The surface that this antibody Fv covered was largely helical: a phenylalanine flanked by glutamines and a lysine, a neighbouring patch of small side chains, and acidic loop residues at the edges. It belonged to a DUF2795 domain-containing protein from Massilia. Nothing was measured at the bench, so every structure and binding outcome here is a computed prediction.

Target sequence: MAHANPFQIQKFLKGVDYPANKAALIANARKLGADENVCASLDALPDEEFQTPAEVSQAFKGPDDD

Starting design: VH: QVQLVQSGAEVKKPGASVKVSCKASGYTSTDYYMHWVRQAPGQGLEWMGYILTTNGETKYNEKFRGKATMTSDTSASTAYMELSSLRSDDTAVYYCARHDLDDPYAQYWGQGTTVTVSS VL: DIVMTQSPSTLSASVGDRVTITCKASQDVKDFLAWYQQKPGKAPKLLISDADTLESGVPSRFSGSGSGTEFTLTISSLQPDDFATYFCQQINPLPLTFGQGTKLEIK

Predicted structure:
């Protein structure tokens, strides 16, 4: 399964009104033309309300290299 | 005025270490990505890795894992990169480069720090 | 790792010329591509993001195009200030990689 890197995610979260849950993040990404790989990466985020872009960045897990 | 100012040039012997600093001023946010990029004499640009200042998360180009250690001090608005076990082929200019969390392209670059490793 | 290959490696041109520099990615990077200008002894300066988006303060004679694996930087009418080395960079995926550079010299 392909994984979006955090910089792809950043591009598609421009203009999000925080606080936002992941449904709102995905809606914003689709509006900006994100593909399904980006949307799937956003859907993998925790089910919570993010208060800031920093909280989204902190919750994001990139490609497997743990 | 948004600015990144790096520490001064360093001359080191093989086997030593060096810690380069990159201080940010003129910014309103402490939440950003700081990248480190090297340029050997007469060569192109090579991405070394980044640090995310929100939580200290790092990602290294595998070529530099174990060679470079990136840290940040948010209270001082300063990022650091330490190079260990220096060899002559570590001679290069080292740049810091920054972008914010909503723009993945590095608009702000430090002036570069020349590290020279010679016996 | 994605290899970014620029051509030509060196380009000689005169003030007023139209110049084109190409960058080829070894894999699809979509539009996640930047162009930088670097003058001797200076840091790179971001010119273009997302393959074709001109950065603030960059003269309109610079333009970018392309997507996927092939990209171009065009300077429509070369000015004295444009003699420099140009690099492309992809940011999708990690590790981030640069092209080897194109040196633009005065003829």
């Amino acid at each position: 399964m392909a994984h979006a890197n955090p910089f792809q995610i950043q591009k598609f979260l421009k203009g999000v009104d925080y606080p936002a849950n992941k449904a709102a993040l995905i809606a914003n990404a689709r509006k900006l033309g994100a593909d399904e790989n980006v949307c799937a990466s956003l859907d993998a985020l925790p089910d919570e309300e993010f208060q800031t872009p920093a909280e989204v960045s902190q919750a994001f897990k990139g490609p497997d290299d743990d | 005025q948004v600015q990144l100012v790096q520490s001064g040039a360093e001359v080191k012997k093989p086997g030593a270490s060096v810690k380069v600093s990159c201080k940010a001023s003129g910014y309103t946010s402490t939440d950003y990505y700081m990248h480190w990029v090297r340029q050997a004499p007469g060569q192109g640009l090579e991405w070394m890795g980044y640090i995310l200042t929100t939580n200290g998360e790092t990602k290294y180009n595998e070529k530099f894992r174990g060679k470079a250690t990136m840290t940040s001090d948010t209270s001082a608005s300063t990022a650091y990169m330490e190079l260990s076990s220096l060899r002559s082929d570590d001679t290069a200019v080292y740049y810091c480069a920054r972008h914010d969390l909503d723009d993945p392209y590095a608009q702000y670059w430090g002036q570069g720090t020349t590290v020279t490793v010679s016996s | 790792d994605i290899v970014m290959t620029q051509s030509p490696s060196t380009l000689s041109a005169s003030v007023g010329d139209r110049v084109t520099i190409t960058c080829k990615a070894s894999q699809d990077v979509k539009d996640f591509l930047a162009w930088y200008q670097q003058k001797p002894g200076k840091a790179p300066k971001l010119l273009i993001s997302d393959a074709d988006t001109l950065e603030s303060g960059v003269p309109s004679r610079f333009s970018g195009s392309g997507s996927g694996t092939e990209f171009t930087l065009t300077i429509s009418s070369l000015q004295p200030d444009d003699f420099a080395t140009y690099f492309c960079q992809q940011i999708n995926p990690l590790p981030l990689t640069f092209g080897q550079g194109t040196k633009l010299e005065i003829k």

HC and LC denote the binder's heavy and light chains, each numbered sequentially. In the starting model, target F7 was surrounded by HC Y33, H35, Y50, H99 and P104 and by LC L94 and L96. Salt bridges joined LC D31 and D50 to target K11, LC K30 to target D35, and HC K59 to target D65. Each variant was built on the incumbent, the best design so far, and compared with it.

## Variant 1: LC F32L

LC F32, in CDR-L1, lay against target Q8 and K11. Placed in the incumbent, F32L left predicted binding about where it was. Leucine kept both contacts, suggesting that they did not require an aromatic ring, although LC N92 lost its hydrogen bond to target Q8. The starting design remained the incumbent.

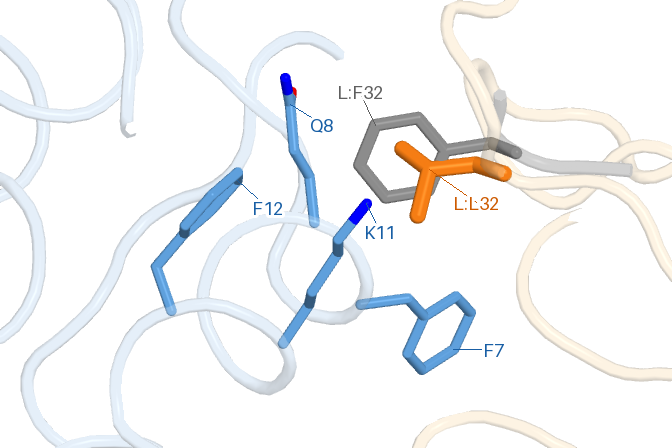
LC F32L beside target F7, Q8, K11 and F12, with the old side chain gray, the new one orange and target residues blue. Only one of the repeated predictions is pictured each time, with dashes for its possible hydrogen bonds; only those that persist from model to model count as bonds in the text.

## Variant 2: HC L101M

HC L101, in CDR-H3, touched target P53 and A54. Introducing L101M left predicted affinity essentially unchanged, and it was not kept. Methionine preserved that packing and added a backbone hydrogen bond to target Q10. HC T54 also gained a hydrogen bond to target Q58, while LC N92 lost its bond to target Q8, so gains and losses may have offset each other.

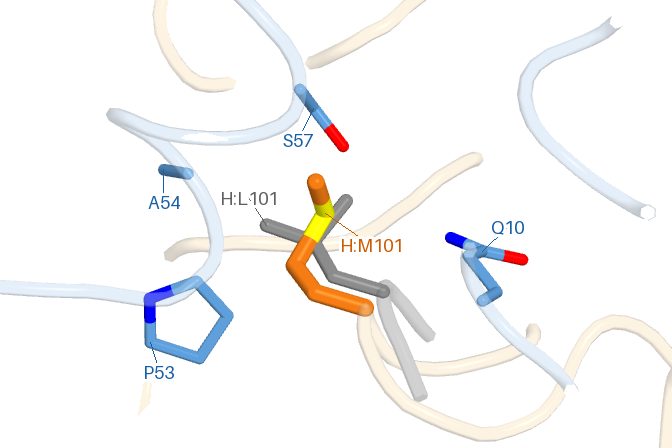
HC L101M with target Q10, P53, A54 and S57.

## Variant 3: LC F32W

LC F32W enlarged the ring resting on target Q8 and K11. If tested, this variant was expected to come out level with the incumbent, which stayed in place. Tryptophan reached target F12 as well, but the extra contact apparently added little.

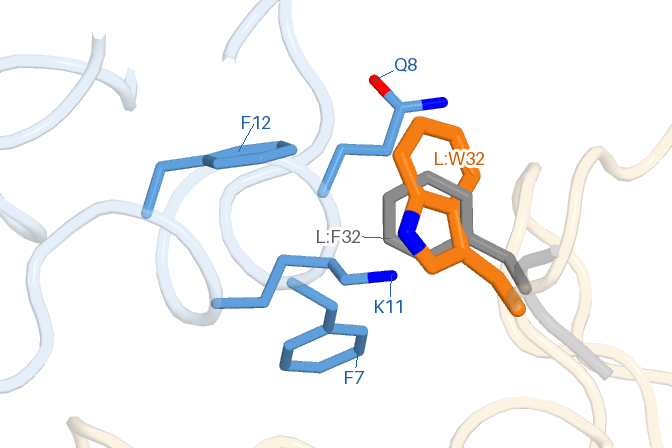
LC F32W with target F7, Q8, K11 and F12.

## Variant 4: LC K30R

LC K30, in CDR-L1, formed a salt bridge with target D35. Placing K30R in the incumbent made no clear difference to modelled binding, so lysine stayed. Arginine formed the same bridge, which suggested that either positive side chain could serve.

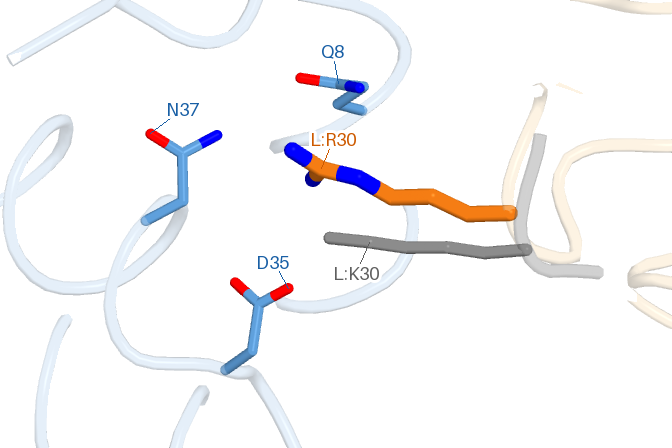
LC K30R with target Q8, D35 and N37.

## Variant 5: HC T54L

HC T54, in CDR-H2, touched target Q58. Introducing T54L increased predicted affinity, and the variant became the incumbent. Leucine lay across target A54, S57 and Q58. Its longer, nonpolar side chain probably covered helical surface that threonine had left exposed.

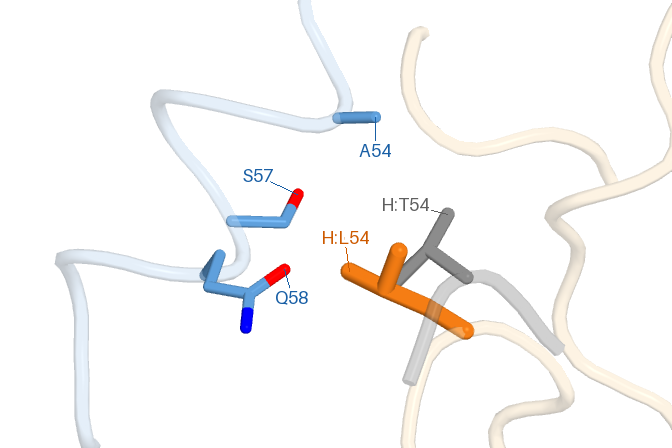
HC T54L with target A54, S57 and Q58.

## Variant 6: HC L101I

In the new incumbent, HC L101 rested on target A54. L101I was predicted to come out behind, and it was set aside. Isoleucine touched target Q10, P53 and A54, but HC L54 lost contact with target S57, and HC P104 with target Q10. Branching closer to the backbone may have shifted the loop at the expense of packing elsewhere.

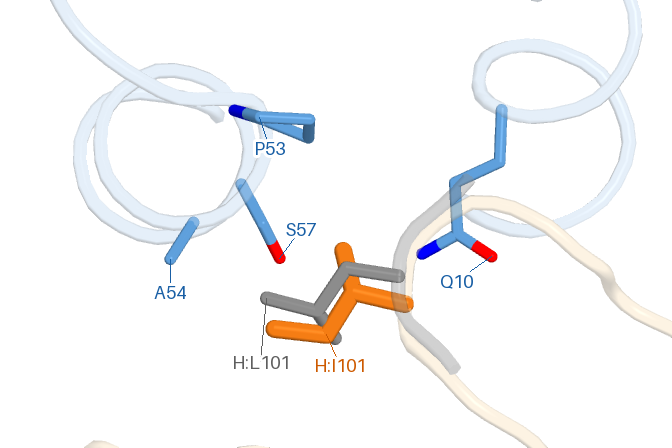
HC L101I with target Q10, P53, A54 and S57.

## Variant 7: HC H99N

HC H99, in CDR-H3, was among the residues surrounding target F7. Placed in the incumbent, H99N shifted predicted binding favorably and was carried forward. Asparagine traded that contact for a hydrogen bond to target Q10, while HC Y50 gained contact with target P6, and HC L101 with target S57. The smaller amide plausibly gave the glutamine a partner and let nearby residues settle closer.

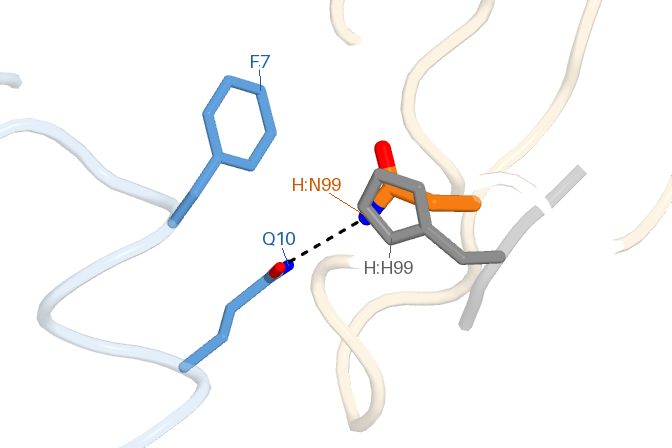
HC H99N with target F7 and Q10.

## Variant 8: LC F32L and P93T

This variant combined LC F32L with LC P93T. By now LC F32 contacted target Q8, K11 and F12, whereas LC P93, in CDR-L3, only grazed target N5. Introducing the pair increased computed affinity, and both mutations joined the incumbent.

Leucine kept the contacts with target Q8 and K11, and threonine still only brushed target N5. The adjacent LC N92 gained a backbone hydrogen bond to target N5 but lost its packing against target Q8. Removing proline may have let the backbone adjust. However, P93T was never tried alone, and F32L had been neutral in an earlier background, so neither could take sole credit.

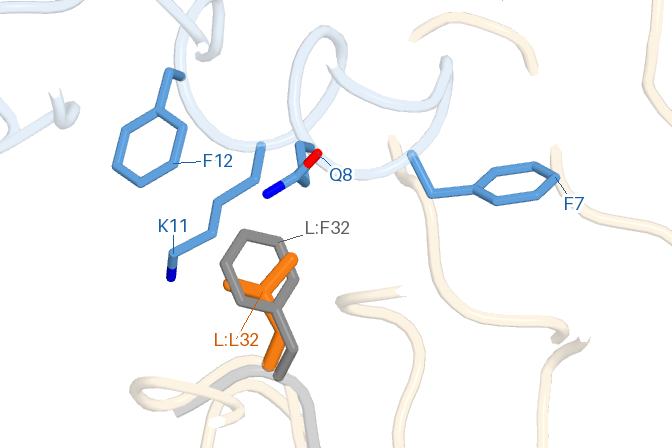
LC F32L with target F7, Q8, K11 and F12.

## Variant 9: HC P104M

HC P104, in CDR-H3, sat against target F7, Q10 and K11. If tested, P104M was expected to fall far behind the incumbent, and it was dropped. The complex could not be modelled reliably, leaving no new contacts to interpret. Proline's compact ring may have both shaped the loop and fitted a space unsuited to methionine.

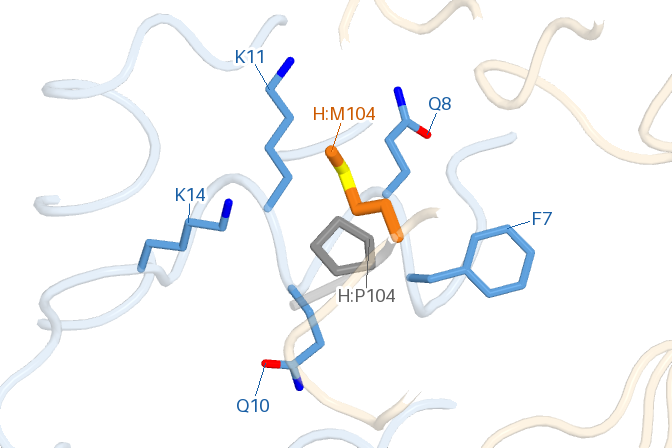
HC P104M with target F7, Q8, Q10, K11 and K14.

## Variant 10: HC Y33K

HC Y33, in CDR-H1, covered target P6, F7 and Q10. Placing Y33K in the incumbent shifted predicted binding very unfavorably, so tyrosine stayed. No dependable binding arrangement emerged. A likely cost was exchanging a broad ring for a flexible, charged chain beside nonpolar target residues.

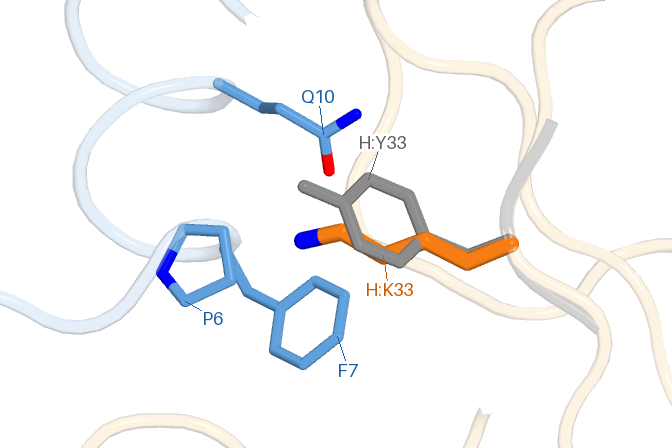
HC Y33K, laid onto the earlier design's pose, with target P6, F7 and Q10.

## Variant 11: LC D31W

LC D31, in CDR-L1, paired its negative charge with target K11. Introducing D31W decreased predicted affinity, and the incumbent held. Tryptophan reached target F12, but the salt bridge disappeared, as did the contact between HC L54 and target S57. The new aromatic contact apparently could not repay those losses.

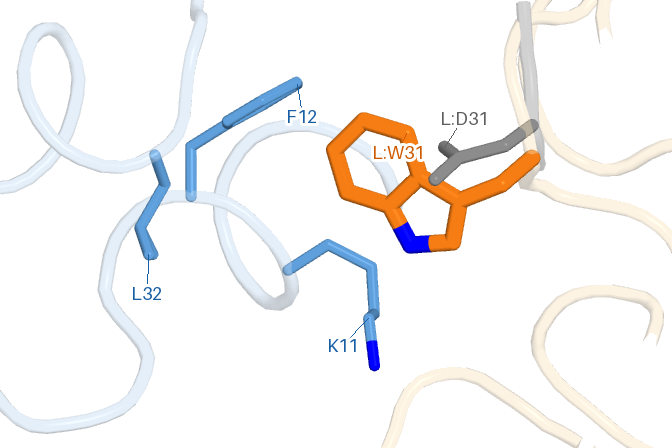
LC D31W with the target's K11, F12 and L32.

## Variant 12: LC V29I and I91D

LC V29I altered a CDR-L1 residue with no consistent target contact, and LC I91D altered a CDR-L3 residue that made a backbone hydrogen bond to target N5. The pair was predicted to finish far behind the incumbent and was discarded. The binder could not be placed on the target with confidence. Burying an aspartate's charge was one possible cause, but the two mutations were not separated.

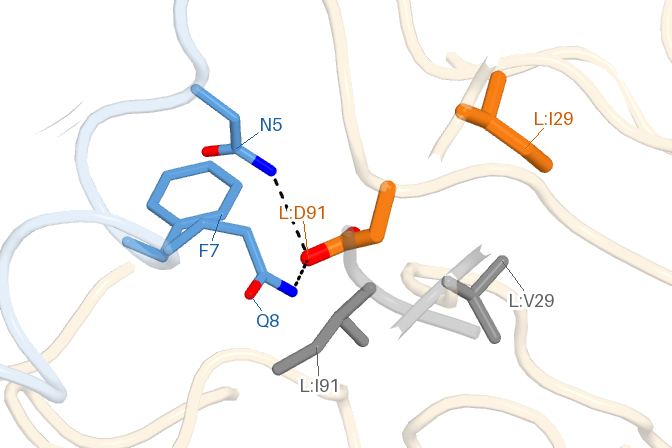
LC I91D and V29I with target N5, F7 and Q8.

## Variant 13: HC Y33I

HC Y33I put a branched, nonpolar side chain where tyrosine had covered target P6, F7 and Q10. In the incumbent, it shifted modelled binding unfavorably and was not retained. Isoleucine reached only target F7. HC D31 gained contact with target A54, and HC D102 with target L13 and P53. However, HC Y50 parted from target P6, HC L54 parted from target S57, and LC I91 lost its hydrogen bond to target N5. Together with Y33K, this suggested that the ring's breadth mattered beyond simple hydrophobicity.

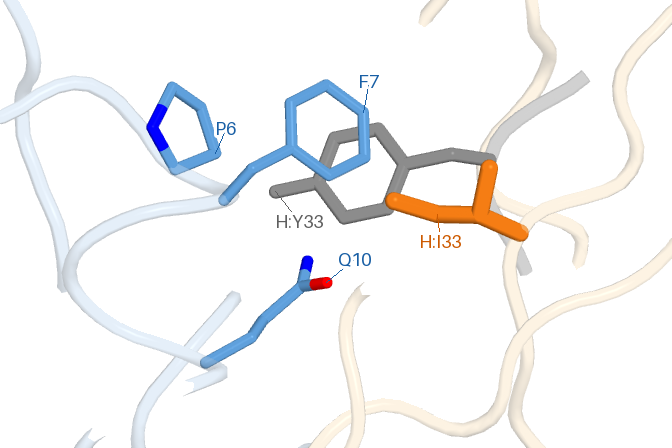
HC Y33I with target P6, F7 and Q10.

## Variant 14: LC L32I

LC L32 touched target Q8 and K11. Introducing L32I left expected affinity about the same, so leucine remained. Isoleucine kept only the contact with target K11, but LC I91 now met target F7, and LC N92 gained a backbone hydrogen bond to target Q8. These gains may have compensated.

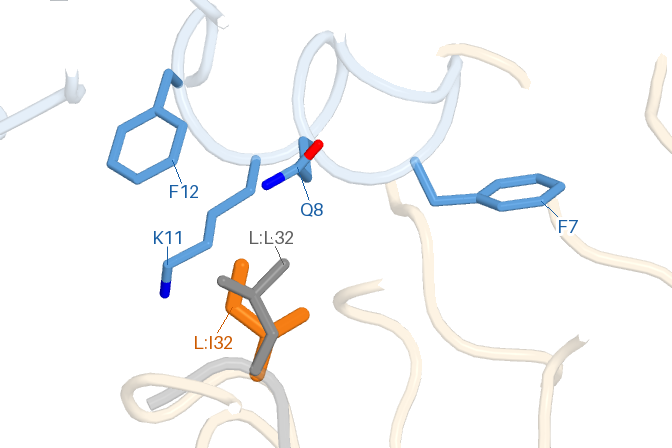
LC L32I with target F7, Q8, K11 and F12.

## Variant 15: HC D103N

HC D103, in CDR-H3, formed a salt bridge with target K14. If tested, D103N was expected to draw level with the incumbent, and it was not adopted. Neutral asparagine lost the bridge and merely skimmed target Q10. That charge pair probably contributed little, as often happens when water competes for both partners.

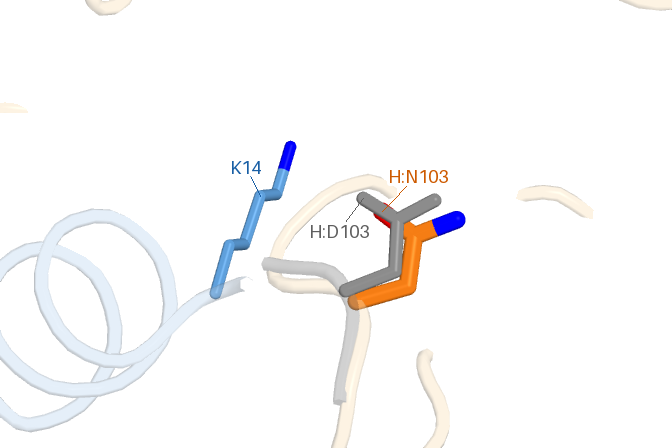
HC D103N with target K14.

## Variant 16: HC L54F

HC L54 spanned target A54, S57 and Q58. Placed in the incumbent, L54F weakened predicted binding, and leucine was retained. Phenylalanine kept target A54 and Q58 but missed S57, although HC D31 gained contact with target A54, and HC L101 with target P53. Since leucine outranked both threonine and phenylalanine, shape seemed to matter more than bulk.

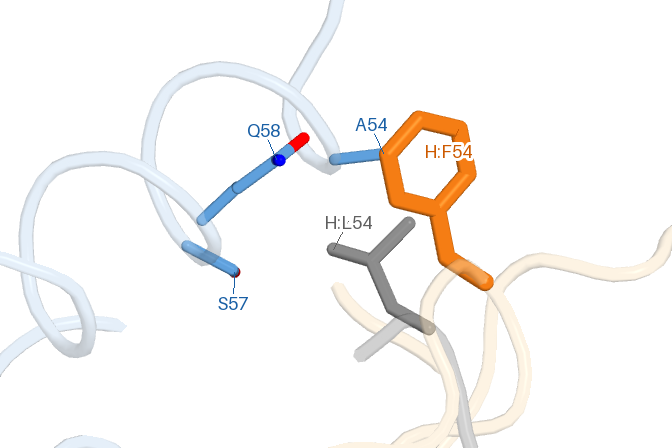
HC L54F with target A54, S57 and Q58.

## The resulting design

The best design overall was variant 8, carrying HC T54L and H99N with LC F32L and P93T. It was predicted to bind far better than the starting design, and its interface was modelled with moderate confidence.

Final design: VH: QVQLVQSGAEVKKPGASVKVSCKASGYTSTDYYMHWVRQAPGQGLEWMGYILTLNGETKYNEKFRGKATMTSDTSASTAYMELSSLRSDDTAVYYCARNDLDDPYAQYWGQGTTVTVSS VL: DIVMTQSPSTLSASVGDRVTITCKASQDVKDLLAWYQQKPGKAPKLLISDADTLESGVPSRFSGSGSGTEFTLTISSLQPDDFATYFCQQINTLPLTFGQGTKLEIK

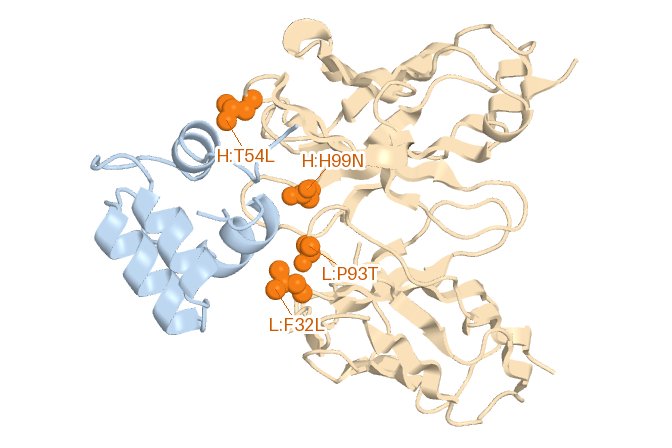
The whole final complex, with the target pale blue, the binder pale orange and side chains that differ from the start as orange spheres.

The predictions favored a binder that enclosed target F7, using HC Y33, H35, Y50, N99 and P104 together with LC L94 and L96. Within that group, they preferred a broad aromatic ring at HC 33, proline at HC 104, and a small amide at HC 99 to hydrogen bond with target Q10. Leucine was the best fit tried at HC 54, along target A54, S57 and Q58, while leucine or methionine suited HC 101.

Around this core, they favored an acidic LC 31 facing target K11, and a CDR-L3 containing I91 and T93, with backbone hydrogen bonds from LC 91 and 92 to target N5. There was latitude for lysine or arginine at LC 30, several hydrophobic side chains at LC 32, and aspartate or asparagine at HC 103.

The changes to avoid, by the same predictions, were above all HC P104M, HC Y33K and the LC V29I and I91D pair, followed by isoleucine at HC 33 or 101 and bulky rings at HC 54 or LC 31. Each of those lesser setbacks gained contacts while losing others, so a new contact was worth judging only alongside the rest of the interface.